Researcher: The target is phosphoglycolate phosphatase from Rhodobacterales: MSGALVFDLDGTLVDSAPDLHAAANRMLADVGAMPLTLQRLTSFIGHGIPNLVRLVMEDRGIPASRSAEMNAAMLTHYTASPATLTRPYGHVPETLAALKAGGYRLGVCTNKLRAPSISILEALDLLRFFDVVIGGDSLPEKKPDPAPLQAAFAALAAPRLLYIGDSEVDAETARRADVPFALYAHGYRKTPAEELPHLFVFEDFLSLPGRIDAMKADMPS

The starting nanobody, numbered sequentially, is: QVQLVESGGGLVQPGGSLRLSCAASRSGSRFIYAGWYRQAPGKERESVASHASDGTTNYADSVKGRFTISRDNAKNTVYLQMNSLKPEDTAVYYCTTLGNVNEKASWGQGTQVTVSS

Predicted starting complex, target first:
Amino acid sequence: MSGALVFDLDGTLVDSAPDLHAAANRMLADVGAMPLTLQRLTSFIGHGIPNLVRLVMEDRGIPASRSAEMNAAMLTHYTASPATLTRPYGHVPETLAALKAGGYRLGVCTNKLRAPSISILEALDLLRFFDVVIGGDSLPEKKPDPAPLQAAFAALAAPRLLYIGDSEVDAETARRADVPFALYAHGYRKTPAEELPHLFVFEDFLSLPGRIDAMKADMPS
Amino acid sequence: QVQLVESGGGLVQPGGSLRLSCAASRSGSRFIYAGWYRQAPGKERESVASHASDGTTNYADSVKGRFTISRDNAKNTVYLQMNSLKPEDTAVYYCTTLGNVNEKASWGQGTQVTVSS
């Protein structure tokens, strides 16, 4: 009947780029650097805050020797306000409710630190749908290493049915973990969808339960 | 919290075998995820092998076919069987486990493995 479904957070369940953008620009202001546009900052999302900070520093010509200072500032600014501008993508809450009612076990696997991930999910009234949240600091490894995704599925203790994400990192994680992957068409992906391995692409979360039902009907018993 | 104790390290000749153990302080605890990592002098810590509670395992390419991770839930212990050891396997080996999804993974103190003639 049911199985385990694991979701990425940023760019899949929630649009977190506005809060990351605000925090990054506060970090830049601390050192007198010019702010980034939302579009430019968004292109740096996907591999966790240390990678985002490195890319921002490279973009602004800030010496790598300041990395520890800049990372500390970014974490301070972001964790102070991680859920102010962040919103779920369309129909995410309804879809999660429908999947939970259908007997699926739901989890989150994100490169974002666990504490701000929990804060965002709680503020948006989404946390109650998930039995596990694996953050970027839950294990030594981050995506695209398969370990975080495998830990999420193991905690759910149900057949590993599907991983849902929006980006190159998610597709590679699913491939390495040997888990079917559904690509959410919106979010932070830079590569055309047809160039990423996936079982299917979807644009509207309302369609996701039906797509999962069709997928299960085609699976060997 | 869970305390982890690694054991089974030591000095061994190339081609030899060792079995590492990682015991949790609390009997009967379940591991959602367990992993072995290693750090050679002057190098970054790297993943060696991992075992999820659903039976899924992963191995670094450098150890695949030579190392086997396993666990005994009754003893709350994770093992790393290391065969066909090479000098490149010389490192401090650490285990880590995730038993509670609301916490970060726990780490052990490490055990030295030295492969030398």

Modeller: All structures and binding effects here are computed, not measured, and may be mistaken.

Researcher: What does S50N+L98F+V101A do?

Modeller: It scores above the starting design and becomes the incumbent. In CDR3, F98 extends leucine's contact with target L139 to I134 and S138, while A101 gives up contacts with target R114 and V132. N50, in CDR2, only grazes the target. The wider hydrophobic contact may help, but the three mutations share the credit.

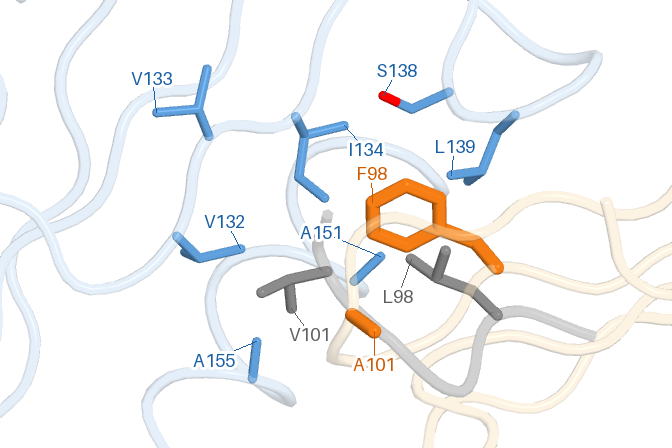
L98F and V101A near target V132, I134, S138 and L139, with old side chains gray, new ones orange and target residues blue. These views use one predicted model apiece and draw its polar contacts as dashes; only those that persist from model to model count as bonds in the text.

Researcher: What about A52F+F98L, which restores that leucine?

Modeller: The pair comes out ahead in the prediction and is carried forward. In CDR2, A52 hardly reached the target helix, whereas F52 lies against its A147, Q150 and A151. Small alanines leave room for a ring, which plausibly outweighs the contact lost at 98. Binder A105 also regains a backbone hydrogen bond with target S138, though binder Y33 loses one to E141.

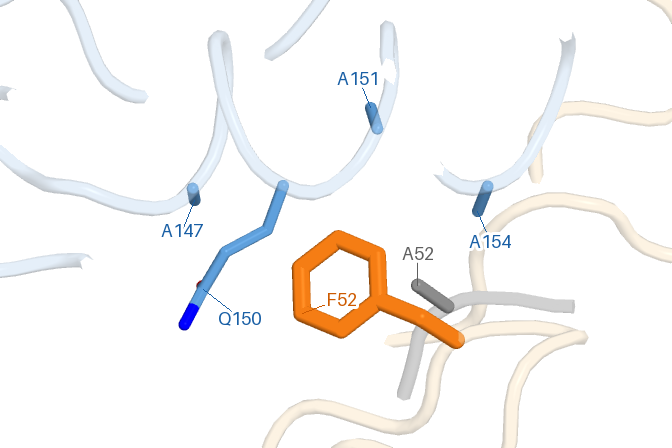
A52F beside target A147, Q150, A151 and A154.

Researcher: And Y33V+F52Y+L98I?

Modeller: That scores far below the incumbent, with no reliable binding pose. Y33, in CDR1, had rested on target L139, and F52 on the helix. Shortening one and adding a hydroxyl to the other could disturb both patches, but there are no new contacts to check that against.

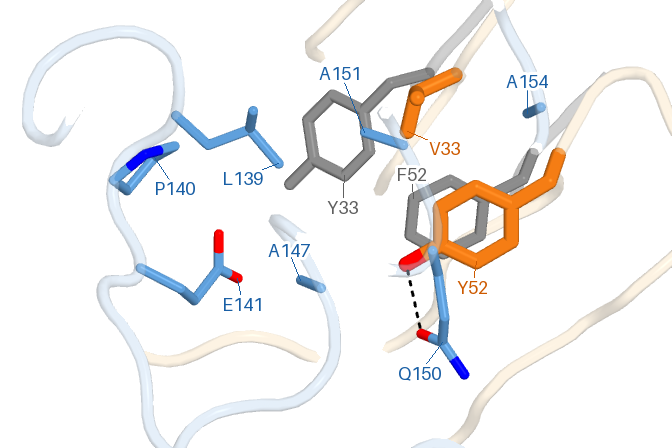
F52Y and Y33V with target L139 to E141 and the helix from A147 to A154.

Researcher: How does F52R+S53V fare?

Modeller: The predicted effect is strongly negative, and the nanobody cannot be placed with confidence. Binder S53 only brushed target A154, so it had little contact to lose. I suspect the charged arginine suits the alanine-rich surface less than phenylalanine does, though the valine may contribute.

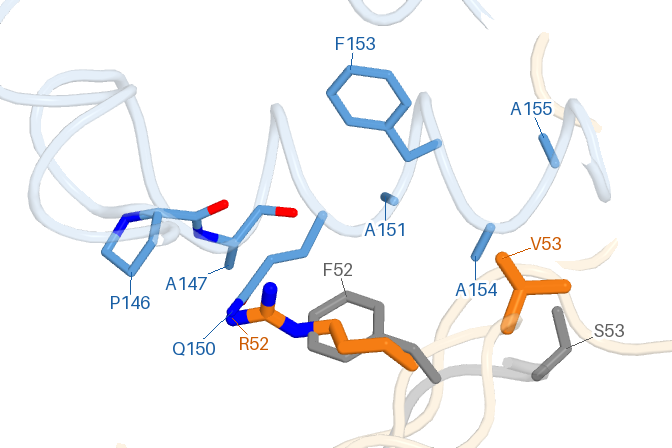
F52R and S53V laid onto the incumbent's pose, near target A147, Q150, A151 and A154.

Researcher: Take Y33S+N58Q+L98M next.

Modeller: It is expected to be a weaker binder. Serine keeps only a trace of tyrosine's contact with target L139. In CDR2, the longer Q58 hydrogen bonds to target D145 instead of Q150. M98 sits more fully against I134 and L139, apparently without making up for the other changes.

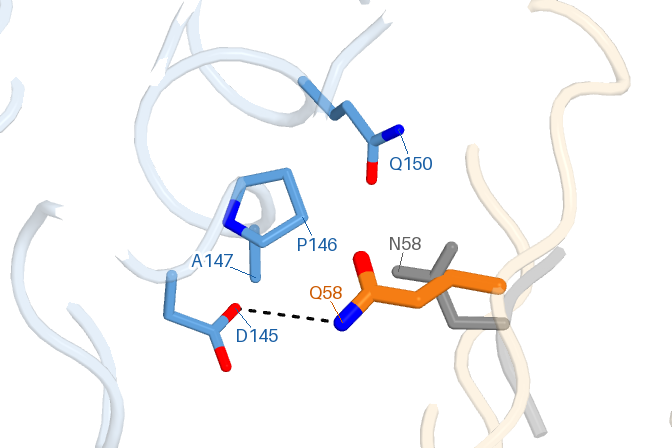
N58Q near target D145, P146, A147 and Q150.

Researcher: What happens with T56V+T96V?

Modeller: This candidate scores above the incumbent and replaces it. Each mutation swaps a hydroxyl for a methyl at nearly constant size. V56, in CDR2, settles against target Q150, which threonine only skimmed, and V96, in CDR3, gains contact with P140. Binder Y33 recovers its hydrogen bond to E141, and L98 sits closer against L139. Both valines probably offer an easier surface to bury, but their contributions are not separated.

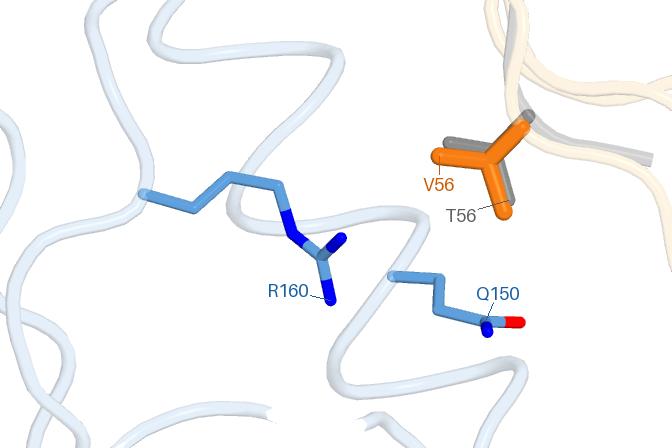
T56V beside target Q150 and R160.

Researcher: Does Y33F+D54F change the picture?

Modeller: It comes out far behind in the prediction. F33 keeps target L139 but loses P140 and E141, having no hydroxyl to bond with the glutamate. In CDR2, F54 spreads from target A154 to Q150, F153 and R160, yet binder V56 and N58 both lose Q150. The new ring may displace its neighbours, adding to the cost of the missing hydroxyl.

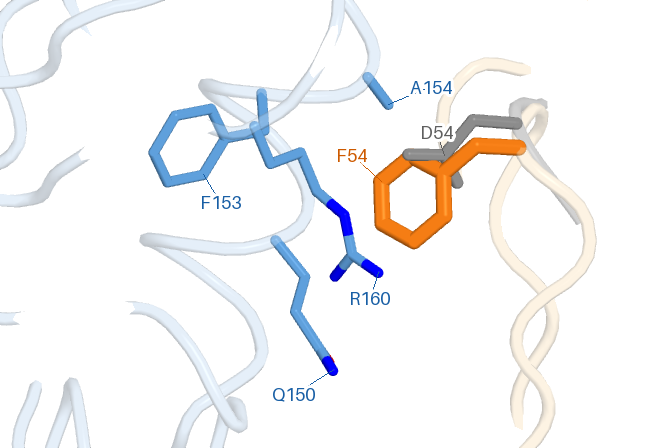
D54F among target Q150, F153, A154 and R160.

Researcher: And Y33V+N50D+S53A?

Modeller: The predicted effect is negative. V33 just reaches target L139 and loses tyrosine's hold on P140 and E141. D50 puts a negative charge close to that same glutamate, where asparagine was neutral, so repulsion is likely. A53 grazes target A154 much as serine did.

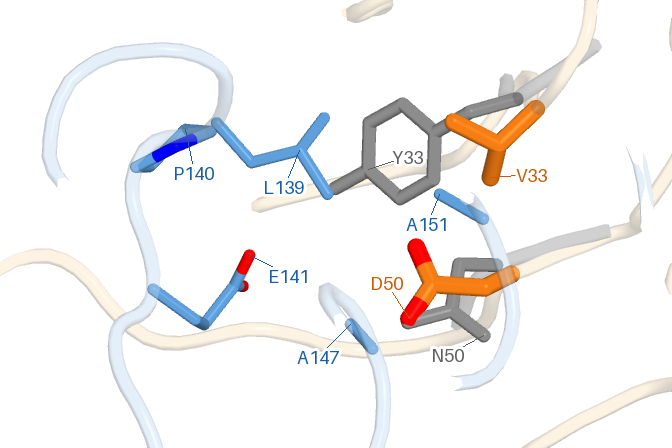
Y33V and N50D near target L139, P140, E141 and A147.

Researcher: What comes of N58F+A105L?

Modeller: It scores below the incumbent. F58 trades the hydrogen bond to target Q150 for nonpolar contact with P146, A147 and Q150. In CDR3, L105 lies along target S138 to P140, but the backbone bond to S138 disappears. Binder Y33 also loses E141, and V96 loses P140. The added bulk seems a poor exchange for those interactions.

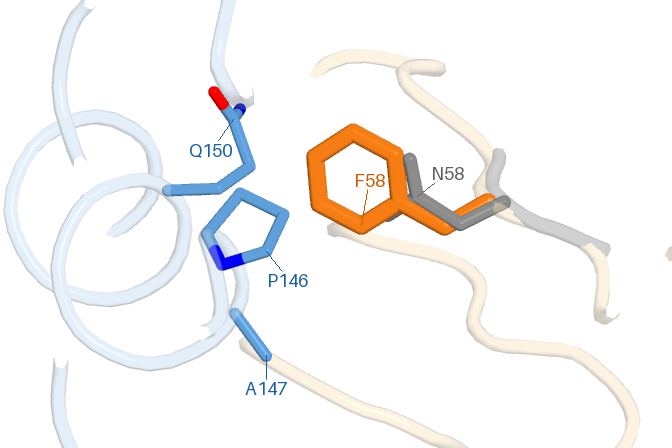
N58F beside target P146, A147 and Q150.

Researcher: How about I32F+F52Q?

Modeller: A much weaker binder is expected. In CDR1, F32 broadens isoleucine's contact with target A155 to include A151 and A154. Q52 hydrogen bonds to the backbone of target A147 and still meets Q150 and A151, but loses A154. Glutamine may cover the helix less well than a ring, although these contacts hardly explain so large a drop.

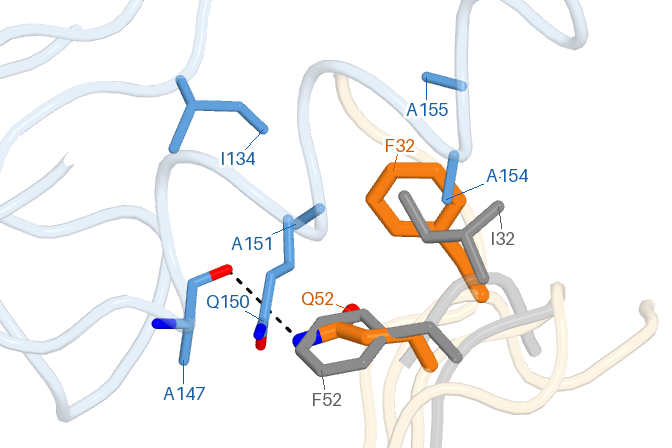
F52Q and I32F along target A147, Q150, A151, A154 and A155.

Researcher: What is the outcome for Y33I+N58P?

Modeller: It falls far behind in the prediction, which finds no dependable pose. The mutations remove the side chains that hydrogen bond to target E141 and Q150, and proline may also distort the binder's backbone. Either could be responsible.

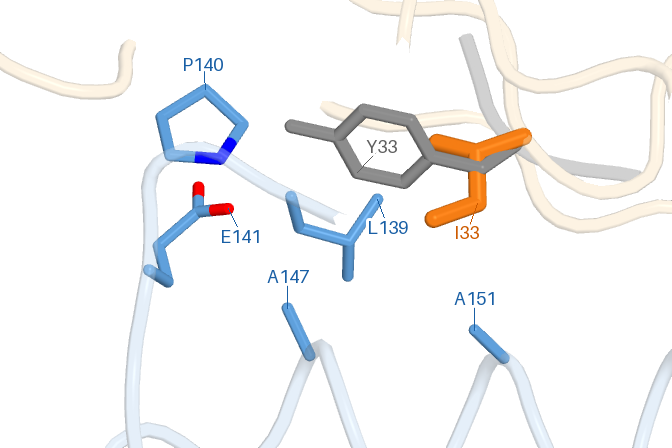
Y33I near target L139, P140 and E141.

Researcher: And F52W+S53I?

Modeller: This scores far below the incumbent, also without a trustworthy pose. F52 fitted against target A147, Q150, A151 and A154. Tryptophan may be too large there, or the branched isoleucine may strain CDR2, but both are guesses.

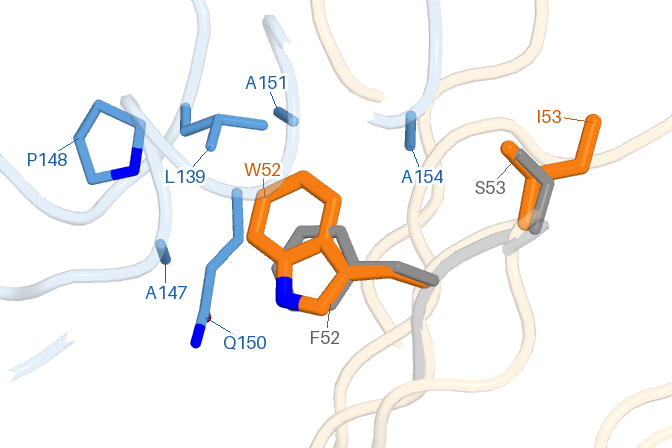
F52W and S53I laid onto the incumbent's pose, near target A147, Q150, A151 and A154.

Researcher: What does F52Q+D54N do?

Modeller: Its predicted effect is negative. N54 touches target A154 just as aspartate did, while Q52 keeps only Q150 of the helix residues that phenylalanine covered. That points toward the lost ring, though removing the charge at 54 could matter too.

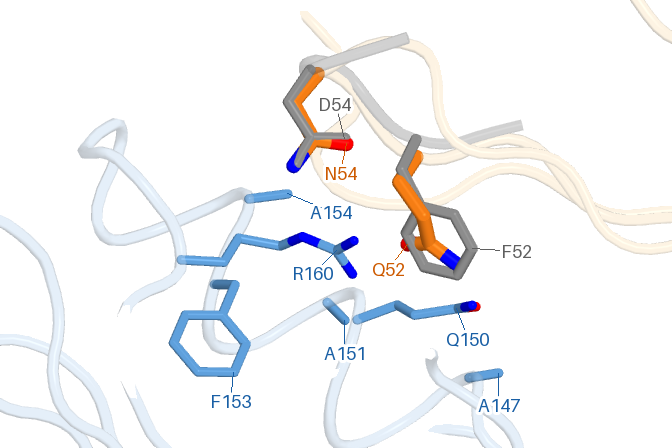
F52Q and D54N near target A147, Q150, A151 and A154.

Researcher: Consider D54E+N102F+A105L.

Modeller: That candidate comes out far behind in the prediction. E54 loosens the contact with target A154. In CDR3, N102 had hydrogen bonded to target R114 and rested against it, whereas F102 merely brushes R114 and D131. L105 again gains side-chain contact while the backbone bond to S138 goes, and binder Y33 again loses E141. The lost polar anchors probably add up.

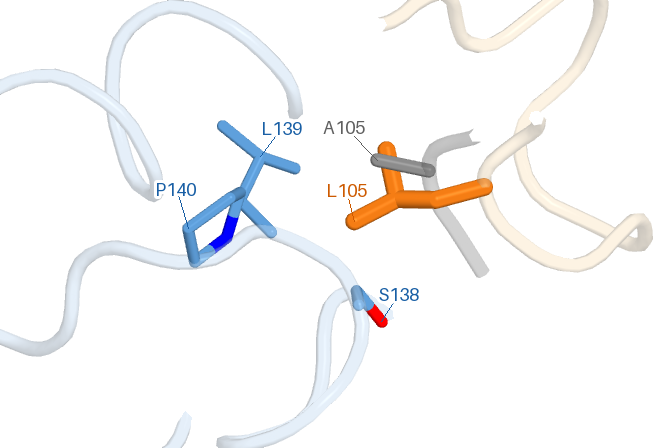
A105L beside target S138, L139 and P140.

Researcher: What about S53V+L98M?

Modeller: It is expected to bind more weakly. V53 makes firmer contact with target A154 than serine did, and M98 reaches beyond L139 to I134 and S138. However, binder Y33 loses its contact and hydrogen bond with E141. The larger side chains may shift the fit at that bond's expense.

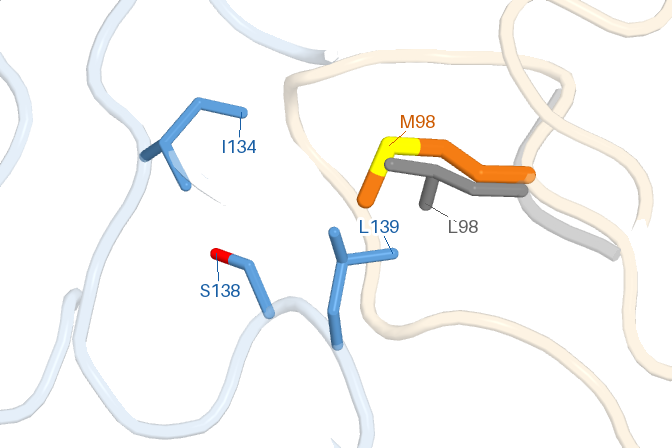
L98M against target I134, S138 and L139.

Researcher: And Y33D+F52V+A105P?

Modeller: The predicted effect is severely negative, and no credible pose emerges. Aspartate would bring a like charge toward target E141, valine would cover less of the helix, and proline lacks the backbone NH that could bond with S138. Any of these might contribute.

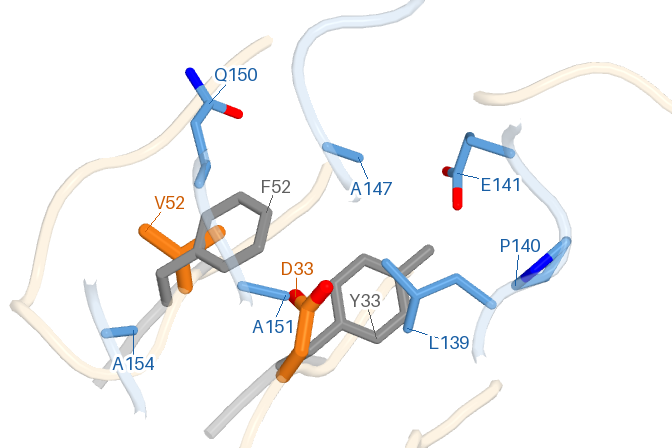
Y33D and F52V laid onto the incumbent's pose, near target L139 to E141 and A147 to A154.

Researcher: Which design is best overall?

Modeller: The incumbent established by T56V+T96V. It carries S50N+A52F+T56V+T96V+V101A, scores far above the start, and has a confidently predicted interface.

Its sequence is: QVQLVESGGGLVQPGGSLRLSCAASRSGSRFIYAGWYRQAPGKERESVANHFSDGVTNYADSVKGRFTISRDNAKNTVYLQMNSLKPEDTAVYYCVTLGNANEKASWGQGTQVTVSS

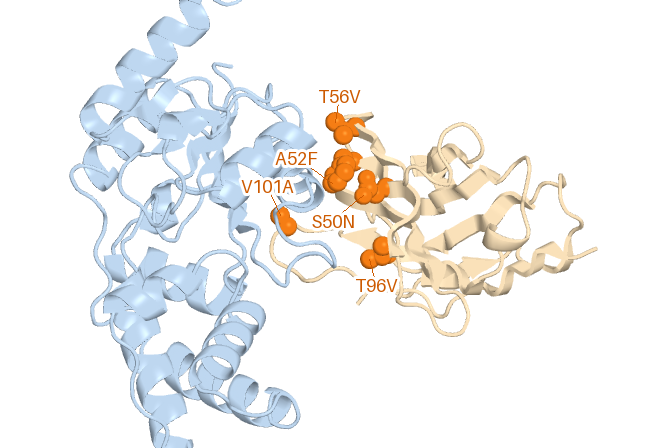
The final complex, with the target pale blue, the binder pale orange and side chains that differ from the start as orange spheres.

Researcher: So what does this target want from a binder?

Modeller: The predictions favor nonpolar cover on two patches, held by specific polar contacts. On the target helix from A147 to A155, they favor phenylalanine at binder position 52, supported by I32, D54 and V56, with N58 hydrogen bonding to Q150.

On the target loop from D137 to E141, they favor tyrosines at binder positions 33 and 37, whose rings meet the loop while their hydroxyls bond to E141. Binder V96 and framework W107 cover P140, and L98 covers L139. A small residue at binder 105 goes with the backbone bond to S138, K104 forms a salt bridge with D137, and N102 holds target R114.

Mutations always came in groups, so individual preferences are inferences. Still, every candidate that replaces Y33 or F52 falls behind, even with another aromatic. The predictions also argue against negative charge near target E141, and against bulk that gains contact while breaking existing hydrogen bonds.